Biochemist: What are the two sequences?

Structural biologist: The target is a bacterial DUF4926 domain-containing protein, possibly just one domain of it: MNEFDVVKAKRDLSSKVFKNCIGTIVMIYEKPRLGYEVEFINEMGETIELLTVKPQDVSLYQRYSRNKF

The starting binder is a nanobody: QVQLVESGGGPVEAGGSLRLSCAASGRTEYIKALAWFRQAPGKEREFLSVLFRLGENPSIADSVKGRFTMSRDPAKITVYLQMNGLKPEDTAVYYCAAASKSSRTKYDEESGYDDWGQGTQVTVSS

Here is the predicted structure of the unmutated complex.
């Protein structure tokens, strides 16, 4: 998974971010281990929380497309 | 970082329609929301509509709900404002704005946006 890909939470990740919540990868950490900074959103697309997660906590929902809004 | 160009403004008779376009270029990968505002002479910028990159439906200001709609182009980084039933009080400069940085829950305020277009004039005659 790459920067700007859309991901879906596989499980509850916080008091605000539940299983199936959608978010965008905004940063990738490689050290000390692979981690994703994900900006999770509500149904309208507004940010509800910025979380650092493990790769196994999320699945790819939609790949980033440079040519589309 | 992001350049926004509005187009489609002009004179129109009351009751008429216009479709505004906003084309985005530059560092567009960081855009998370595109919005429409307007500013009438002597007034503050008024929020009209916002569409989030990941949202299906726009949020539209109550003052124009039912008359104005916002949409995205399926093939390019462009959003539209469809304005129907235009009234003289809709006369204003219409602005496109982009939110790219973390901005908390203020997408209906000018301060929620990082980049702005130069605006396009809409003039509604009675």
């Amino acid at each position: 998974m790459n920067e700007f890909d859309v991901v879906k939470a596989k499980r509850d990740l916080s008091s605000k971010v539940f299983k199936n919540c959608i978010g965008t990868i905004v940063m990738i950490y490689e050290k000390p281990r692979l981690g994703y900074e994900v900006e999770f959103i509500n149904e309208m697309g507004e940010t509800i929380e910025l979380l650092t997660v493990k790769p196994q906590d999320v699945s790819l929902y939609q790949r980033y497309s440079r040519n589309k809004f | 970082q992001v350049q926004l160009v509005e187009s489609g403004g002009g004179p129109v008779e009351a009751g008429g329609s216009l479709r505004l376009s906003c084309a985005a270029s530059g560092r567009t990968e960081y855009i998370k929301a595109l919005a429409w505002f307007r500013q009438a002479p002597g007034k503050e910028r008024e929020f009209l509509s916002v569409l989030f990159r990941l949202g299906e439906n726009p949020s539209i200001a109550d003052s124009v709900k039912g008359r104005f709609t916002m949409s995205r182009d399926p093939a390019k980084i462009t959003v539209y404002l469809q304005m129907n039933g235009l009234k003289p009080e809709d006369t204003a400069v219409y602005y496109c704005a982009a939110a790219s940085k973390s901005s908390r829950t203020k997408y209906d305020e000018e301060s929620g946006y990082d980049d702005w277009g130069q605006g396009t004039q809409v003039t509604v005659s009675s």

Biochemist: Where do they meet?

Structural biologist: On target strands bearing Phe4, Val6, Glu39 and Ile41, the loop around Met44, and the tail ending in Phe69. Binder Lys32 forms a salt bridge with target Glu39, while binder Ile31, Leu34, Leu51, Arg53, Arg72 and Val79 surround target Phe69. Numbering runs sequentially along each chain, without an antibody scheme. The structures are models, so every effect on binding is a prediction.

Biochemist: What happens to the binder with arginine in place of Lys32, valine in place of Phe52 and proline in place of Ser102?

Structural biologist: Predicted affinity is lower, so the start remains the parent sequence. Binder Lys32 paired with target Glu39, and binder Phe52 covered target Met44, Gly45 and Glu46. The mutant has no reliable placement, leaving the cause open.

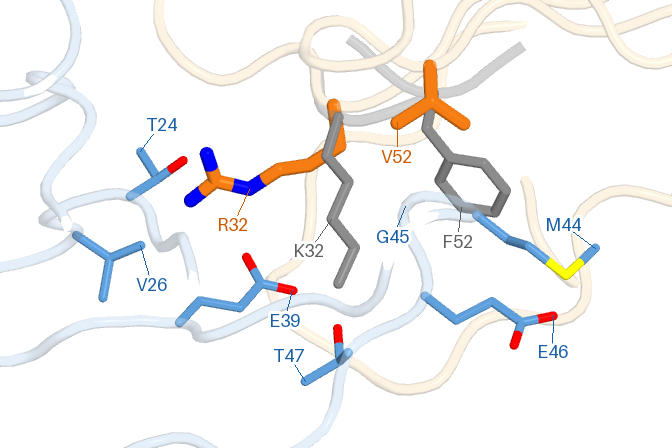
Binder Val52 and Arg32 near target Glu39 and Met44, with old side chains gray, new ones orange and target residues blue. In every panel, a dashed line is a polar contact in that particular model; the description keeps to bonds found in a majority of the models.

Biochemist: And valine in place of Phe52, threonine in place of Arg104 and glycine in place of Thr105?

Structural biologist: That is predicted to destabilize the complex and is dropped. Its binding geometry is uncertain. Neither CDR3 residue touched the target steadily, so losing the binder's Phe52 ring may matter here.

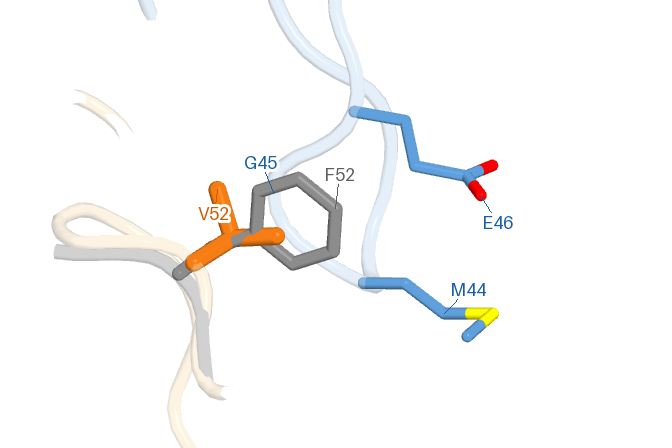
Binder Val52, overlaid on the parent pose, by target Met44, Gly45 and Glu46.

Biochemist: What about glutamine in place of Glu29, valine in place of Gly55 and glycine in place of Thr105?

Structural biologist: Predicted affinity is essentially unchanged, and the parent sequence stays. Binder Gln29 lies against target Phe4 and Tyr64 as glutamate did, suggesting the charge is dispensable. Binder Val55 only grazes the target's Met44 loop.

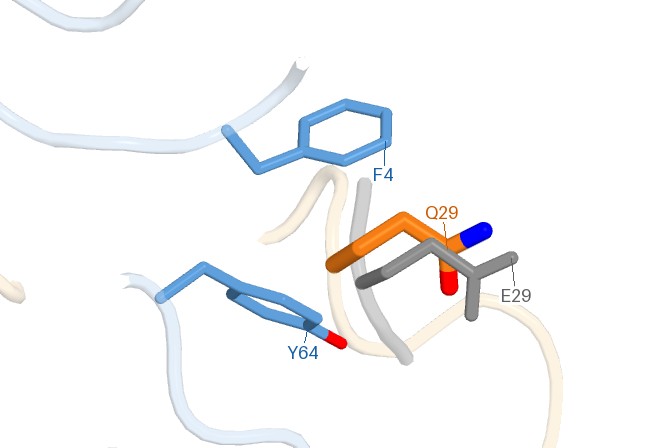
Glutamine in place of binder Glu29, beside target Phe4 and Tyr64.

Biochemist: In CDR3, histidine in place of Ser103 and threonine in place of Arg104?

Structural biologist: They make little difference to predicted affinity and are not kept. Neither position contacts the target consistently, before or after.

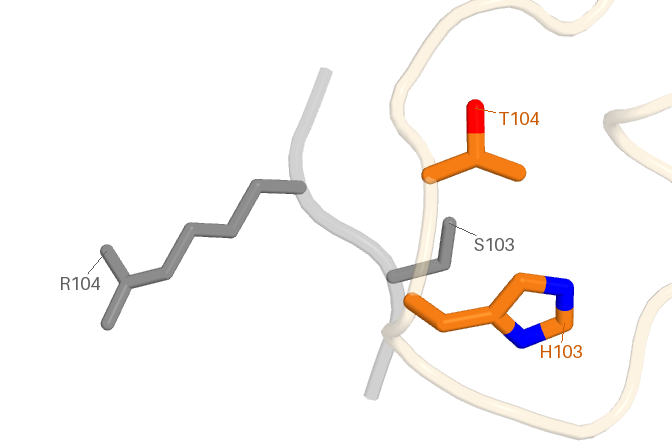
Binder His103 and Thr104, with no target residue close enough to draw.

Biochemist: How about leucine in place of Ile31, tyrosine in place of Leu54 and histidine in place of Tyr107?

Structural biologist: Predicted affinity is higher, and this becomes the parent sequence. Binder Leu31 keeps the contact with target Phe69. In CDR2, Tyr54 still meets target Val6 but exchanges Ile41 for Thr24; its ring offers a broader surface than leucine. Binder His107 brushes target Met44 and Glu46. No single mutation can take the credit.

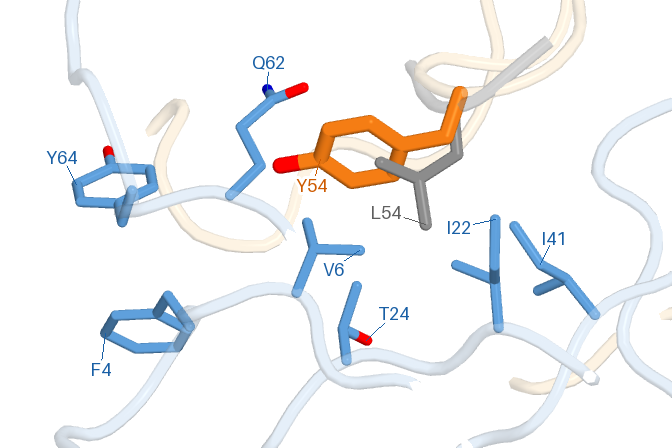
Tyrosine in place of binder Leu54, near target Val6, Thr24 and Ile41.

Biochemist: On that background, valine in place of Phe52, proline in place of Ser102 and histidine in place of Ser103?

Structural biologist: These are predicted to stabilize the complex, and all carry forward. Binder Val52 retains only target Met44, but CDR3 now engages: Pro102 rests on target Glu39 and Leu50, and the His103 backbone hydrogen-bonds to target Thr47. Proline may stiffen the loop helpfully. All three appeared in rejected designs, so context evidently matters.

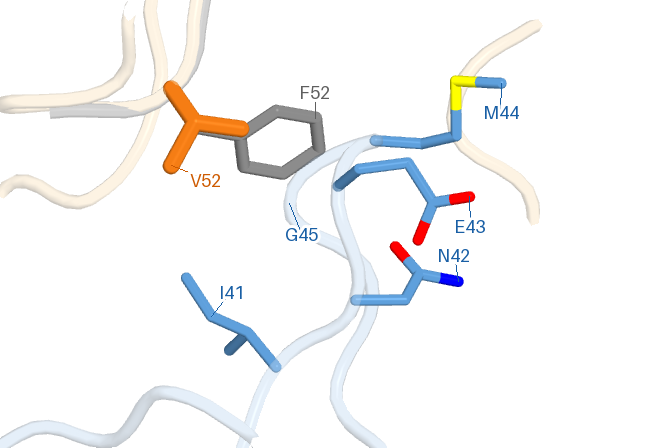
Valine in place of binder Phe52, near target Met44 and Gly45, with the old binder overlaid on the new pose.

Biochemist: Then isoleucine in place of Val50 and tyrosine in place of His103?

Structural biologist: Predicted affinity is higher, making this the parent sequence. In CDR2, the longer Ile50 presses against target Met44, which valine hardly reached, a plausible hydrophobic gain. Binder Tyr103 preserves the backbone hydrogen bond to target Thr47.

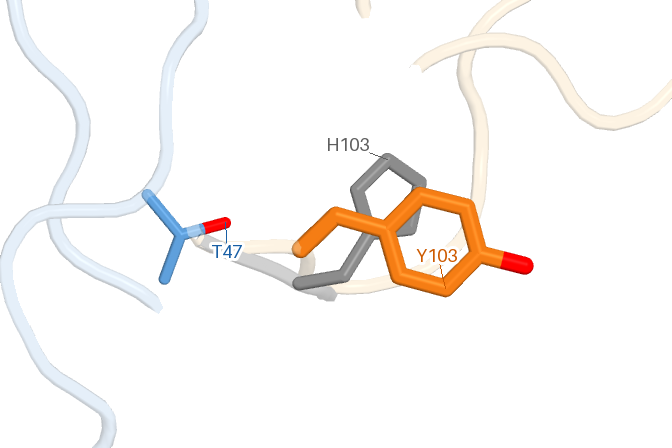
Tyrosine in place of binder His103, beside target Thr47.

Biochemist: What of isoleucine in place of Leu31 and valine in place of Gly55?

Structural biologist: Predicted affinity is much lower, so both are discarded. Binder Ile31 still touches target Phe69, but binder Leu51 loses it, and binder Arg53 loses its hydrogen bond to the target's Ser65 backbone. Val55 scarcely reaches target Glu43. Either branched side chain might disturb the loops holding the target's tail.

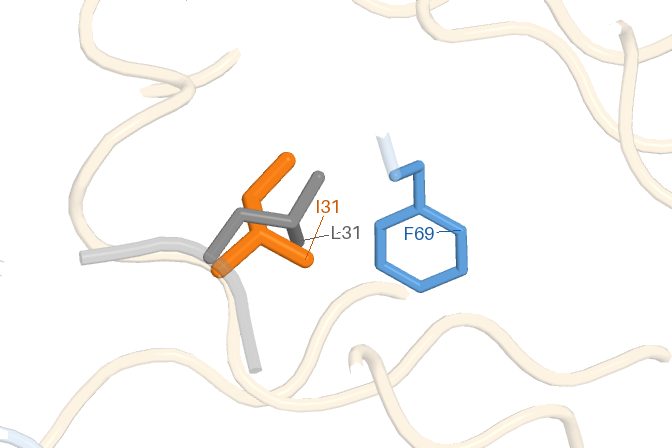
Isoleucine in place of binder Leu31, against target Phe69.

Biochemist: Suppose we have arginine in place of Lys32, leucine in place of Tyr54 and glycine in place of Thr105?

Structural biologist: The set is predicted to destabilize the complex greatly and is left behind. In the parent sequence, Tyr54 now spans target Val6, Gln62 and Lys68 and hydrogen-bonds to the Ser65 backbone; leucine keeps only Val6. Binder Arg32 preserves the salt bridge but trades a hydrogen bond with target Thr47 for one with the Gly45 backbone.

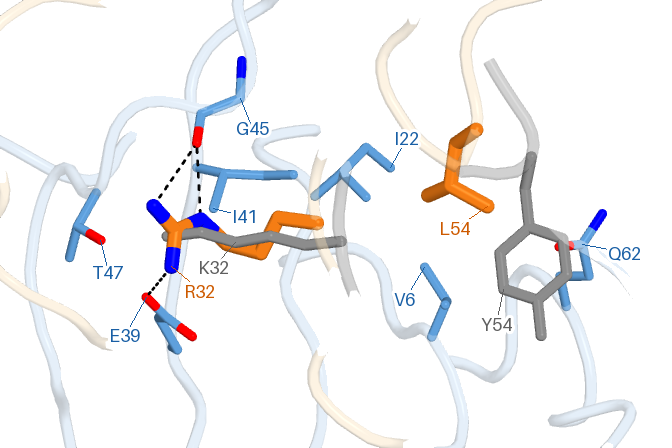
Binder Leu54 and Arg32 near target Val6, Glu39 and Thr47.

Biochemist: And leucine in place of Tyr54, valine in place of Gly55 and threonine in place of Arg104?

Structural biologist: Predicted affinity is far lower; the parent sequence stands. Binder Leu54 reaches target Val6 and Ile41 but misses the tail, and new packing between binder Val55 and target Met44 apparently cannot compensate.

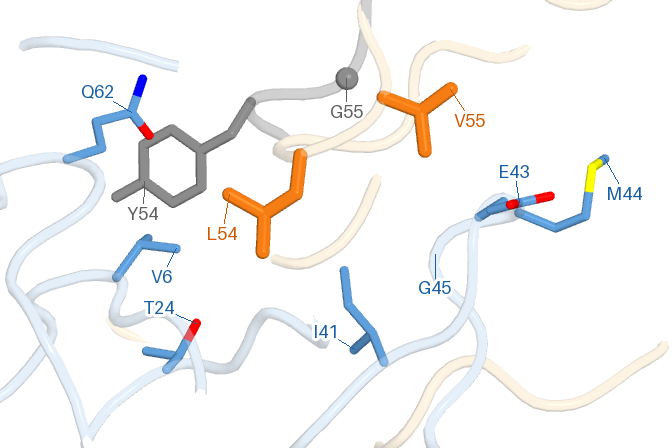
Binder Leu54 and Val55 near target Val6, Ile41 and Met44, with the old binder overlaid on the new pose.

Biochemist: What about glutamine in place of Glu29 with leucine in place of Tyr54?

Structural biologist: The pair is predicted to destabilize the complex sharply and is rejected. Binder Leu54 settles among target Val6, Ile22 and Ile41, without tyrosine's reach or hydrogen-bonding hydroxyl. Gln29 seemed harmless earlier, so losing tyrosine is the likely common cause in these leucine designs.

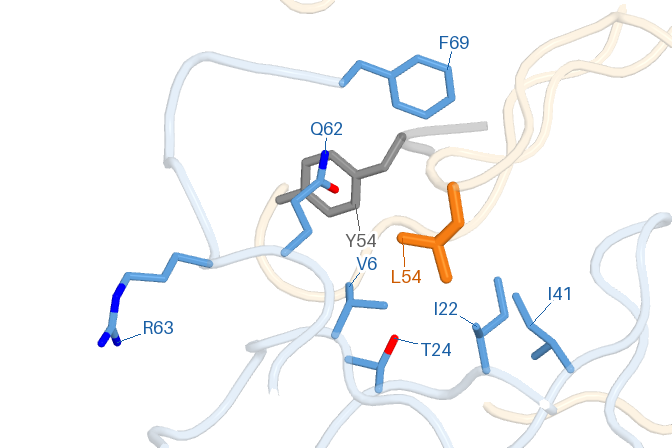
Leucine in place of binder Tyr54, near target Val6, Ile22 and Ile41.

Biochemist: Phenylalanine in place of Tyr30, glycine in place of Leu34 and methionine in place of Leu51?

Structural biologist: Predicted affinity is much lower, and none is retained. Binder Tyr30 lay on target Phe4 and Val26, and both leucines flanked target Phe69. Glycine could leave a cavity there, though the models give no dependable arrangement to inspect.

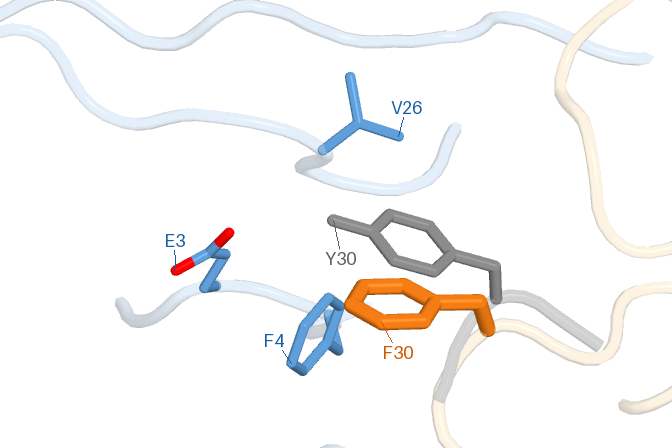
Binder Phe30, overlaid on the parent pose, by target Phe4 and Val26.

Biochemist: How do threonine in place of Arg104 and glycine in place of Thr105 fare?

Structural biologist: Together they are predicted to stabilize the complex and join the parent sequence. Their own contacts don't explain it: Thr104 makes no lasting contact, and Gly105 only skims target Glu46. But neighboring Tyr103 now lies against target Thr47 and hydrogen-bonds to the target's Leu50 backbone, so perhaps CDR3 settles more easily.

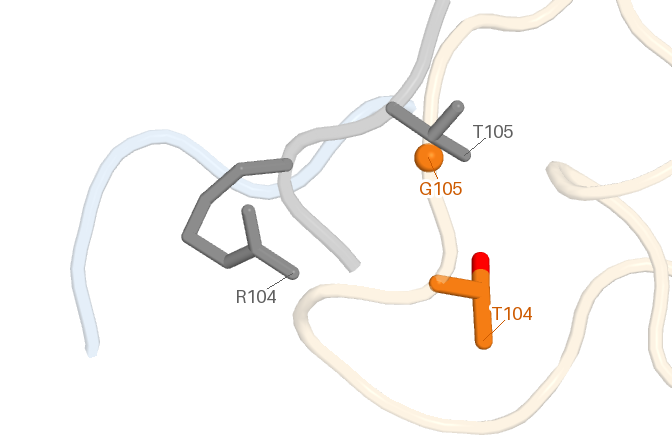
Binder Thr104 and Gly105, with the old binder overlaid on the new pose and no target residue close enough to draw.

Biochemist: And phenylalanine in place of Leu34 with leucine in place of Tyr103?

Structural biologist: Predicted affinity is far lower, so neither stays. Binder Leu103 gives up tyrosine's packing and hydrogen bonds with target Thr47 and Leu50. Binder Phe34 still meets target Phe69, though its bulk might crowd the pocket.

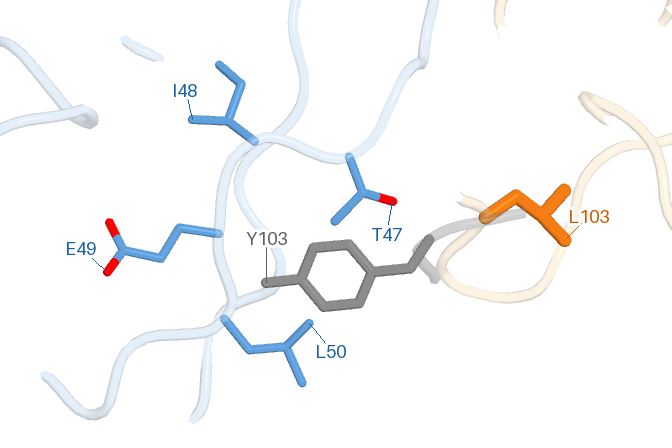
Leucine in place of binder Tyr103, near target Thr47 and Leu50.

Biochemist: Within CDR1, tryptophan in place of Tyr30, aspartate in place of Leu31 and methionine in place of Leu34?

Structural biologist: They are predicted to destabilize the complex severely and are set aside. No trustworthy pose emerges. Both leucines contacted target Phe69, and burying aspartate's charge against that ring would probably be costly.

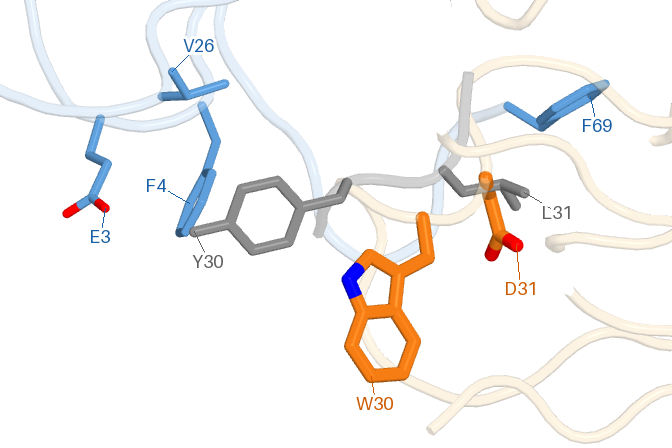
Binder Trp30 and Asp31, overlaid on the parent pose, by target Phe4, Val26 and Phe69.

Biochemist: What about asparagine in place of Glu29, glutamine in place of Leu34 and valine in place of Tyr54?

Structural biologist: Much lower predicted affinity rules this design out. Its position on the target is unresolved, but glutamine would put a polar group beside target Phe69, and valine seems too short to replace tyrosine's tail contacts.

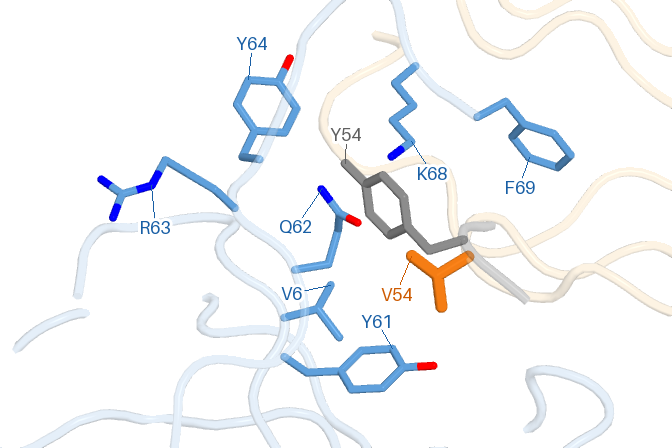
Binder Val54, overlaid on the parent pose, near target Val6, Gln62 and Lys68.

Biochemist: Asparagine in place of Tyr30, glycine in place of Leu34 and phenylalanine in place of Ser59?

Structural biologist: These are predicted to destabilize the complex markedly, so the parent sequence holds. The models settle on no clear pose. The first two remove hydrophobic surface that met target Phe4, Val26 and Phe69; the third adds bulk where serine touched target Met44.

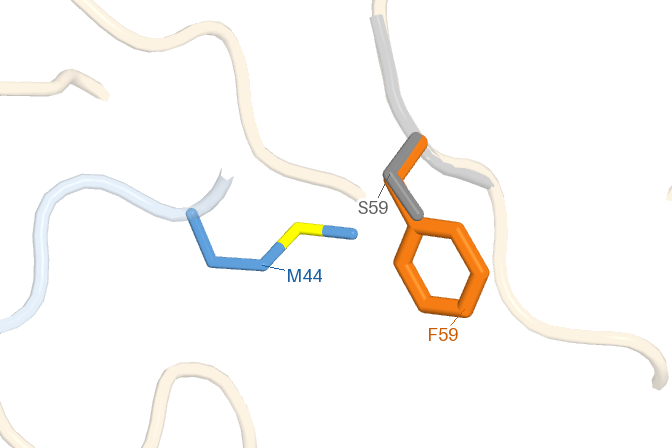
Binder Phe59, overlaid on the parent pose, beside target Met44.

Biochemist: How about tyrosine in place of Glu29 and histidine in place of Lys106?

Structural biologist: Predicted affinity is about the same, and they are not adopted. Binder Tyr29 adds target Tyr64 to its Phe4 contact, while binder Lys32 loses packing against target Glu39. His106, like lysine, only brushes target Glu46.

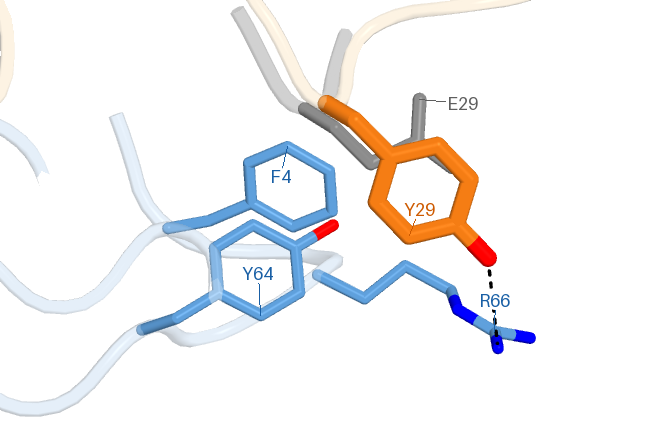
Tyrosine in place of binder Glu29, near target Phe4 and Tyr64.

Biochemist: And tyrosine in place of Ala33 with phenylalanine in place of Ser59?

Structural biologist: Predicted affinity is far lower, and the parent sequence is kept. These small residues sat near target Phe69 and Met44, respectively. Rings may not fit there, but without a convincing pose that remains a guess.

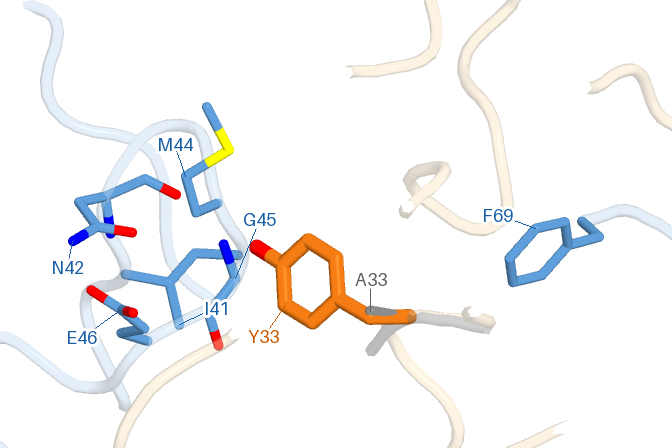
Binder Tyr33, overlaid on the parent pose, near target Met44 and Phe69.

Biochemist: Which design comes out best overall?

Structural biologist: The one that added Thr104 and Gly105 to binder Leu31, Ile50, Val52, Tyr54, Pro102, Tyr103 and His107. Its interface is confidently modeled, and its predicted affinity is far higher than the start's: QVQLVESGGGPVEAGGSLRLSCAASGRTEYLKALAWFRQAPGKEREFLSILVRYGENPSIADSVKGRFTMSRDPAKITVYLQMNGLKPEDTAVYYCAAASKPYTGKHDEESGYDDWGQGTQVTVSS

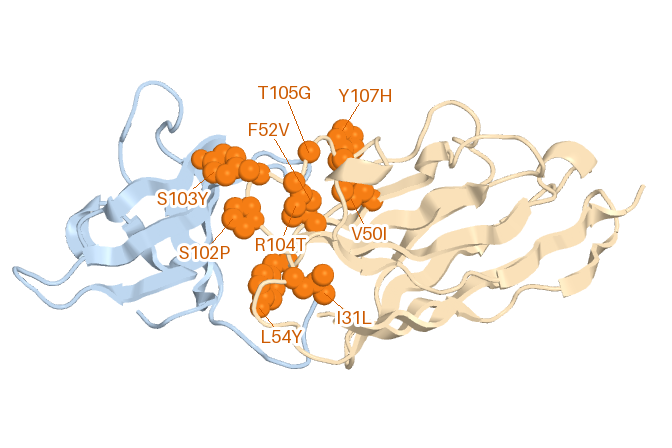
The final complex, with target pale blue, binder pale orange and side chains differing from the start as orange spheres.

Biochemist: So what does this target want from a binder?

Structural biologist: The predictions favor a hydrophobic pocket for target Phe69, lined by binder leucines 31, 34 and 51, with Arg53 and Arg72 hydrogen-bonding to the tail's backbone. They favor tyrosine at binder position 54 to link target Val6 with that tail, Tyr30 over target Phe4 and Val26, and Lys32 opposite target Glu39. Aliphatic Ile50 and Val52 suit target Met44. In CDR3, Pro102 and Tyr103 cover target Thr47 and Leu50, followed by small residues at 104 and 105, while His107 hydrogen-bonds to target Glu46. Binder position 29 looks tolerant.

The predictions argue against aliphatic replacements for Tyr54 or Tyr103, charges or cavities beside target Phe69, and rings at binder positions 33 and 59. Because these mutations came in groups, each preference is an inference, best supported for Tyr54.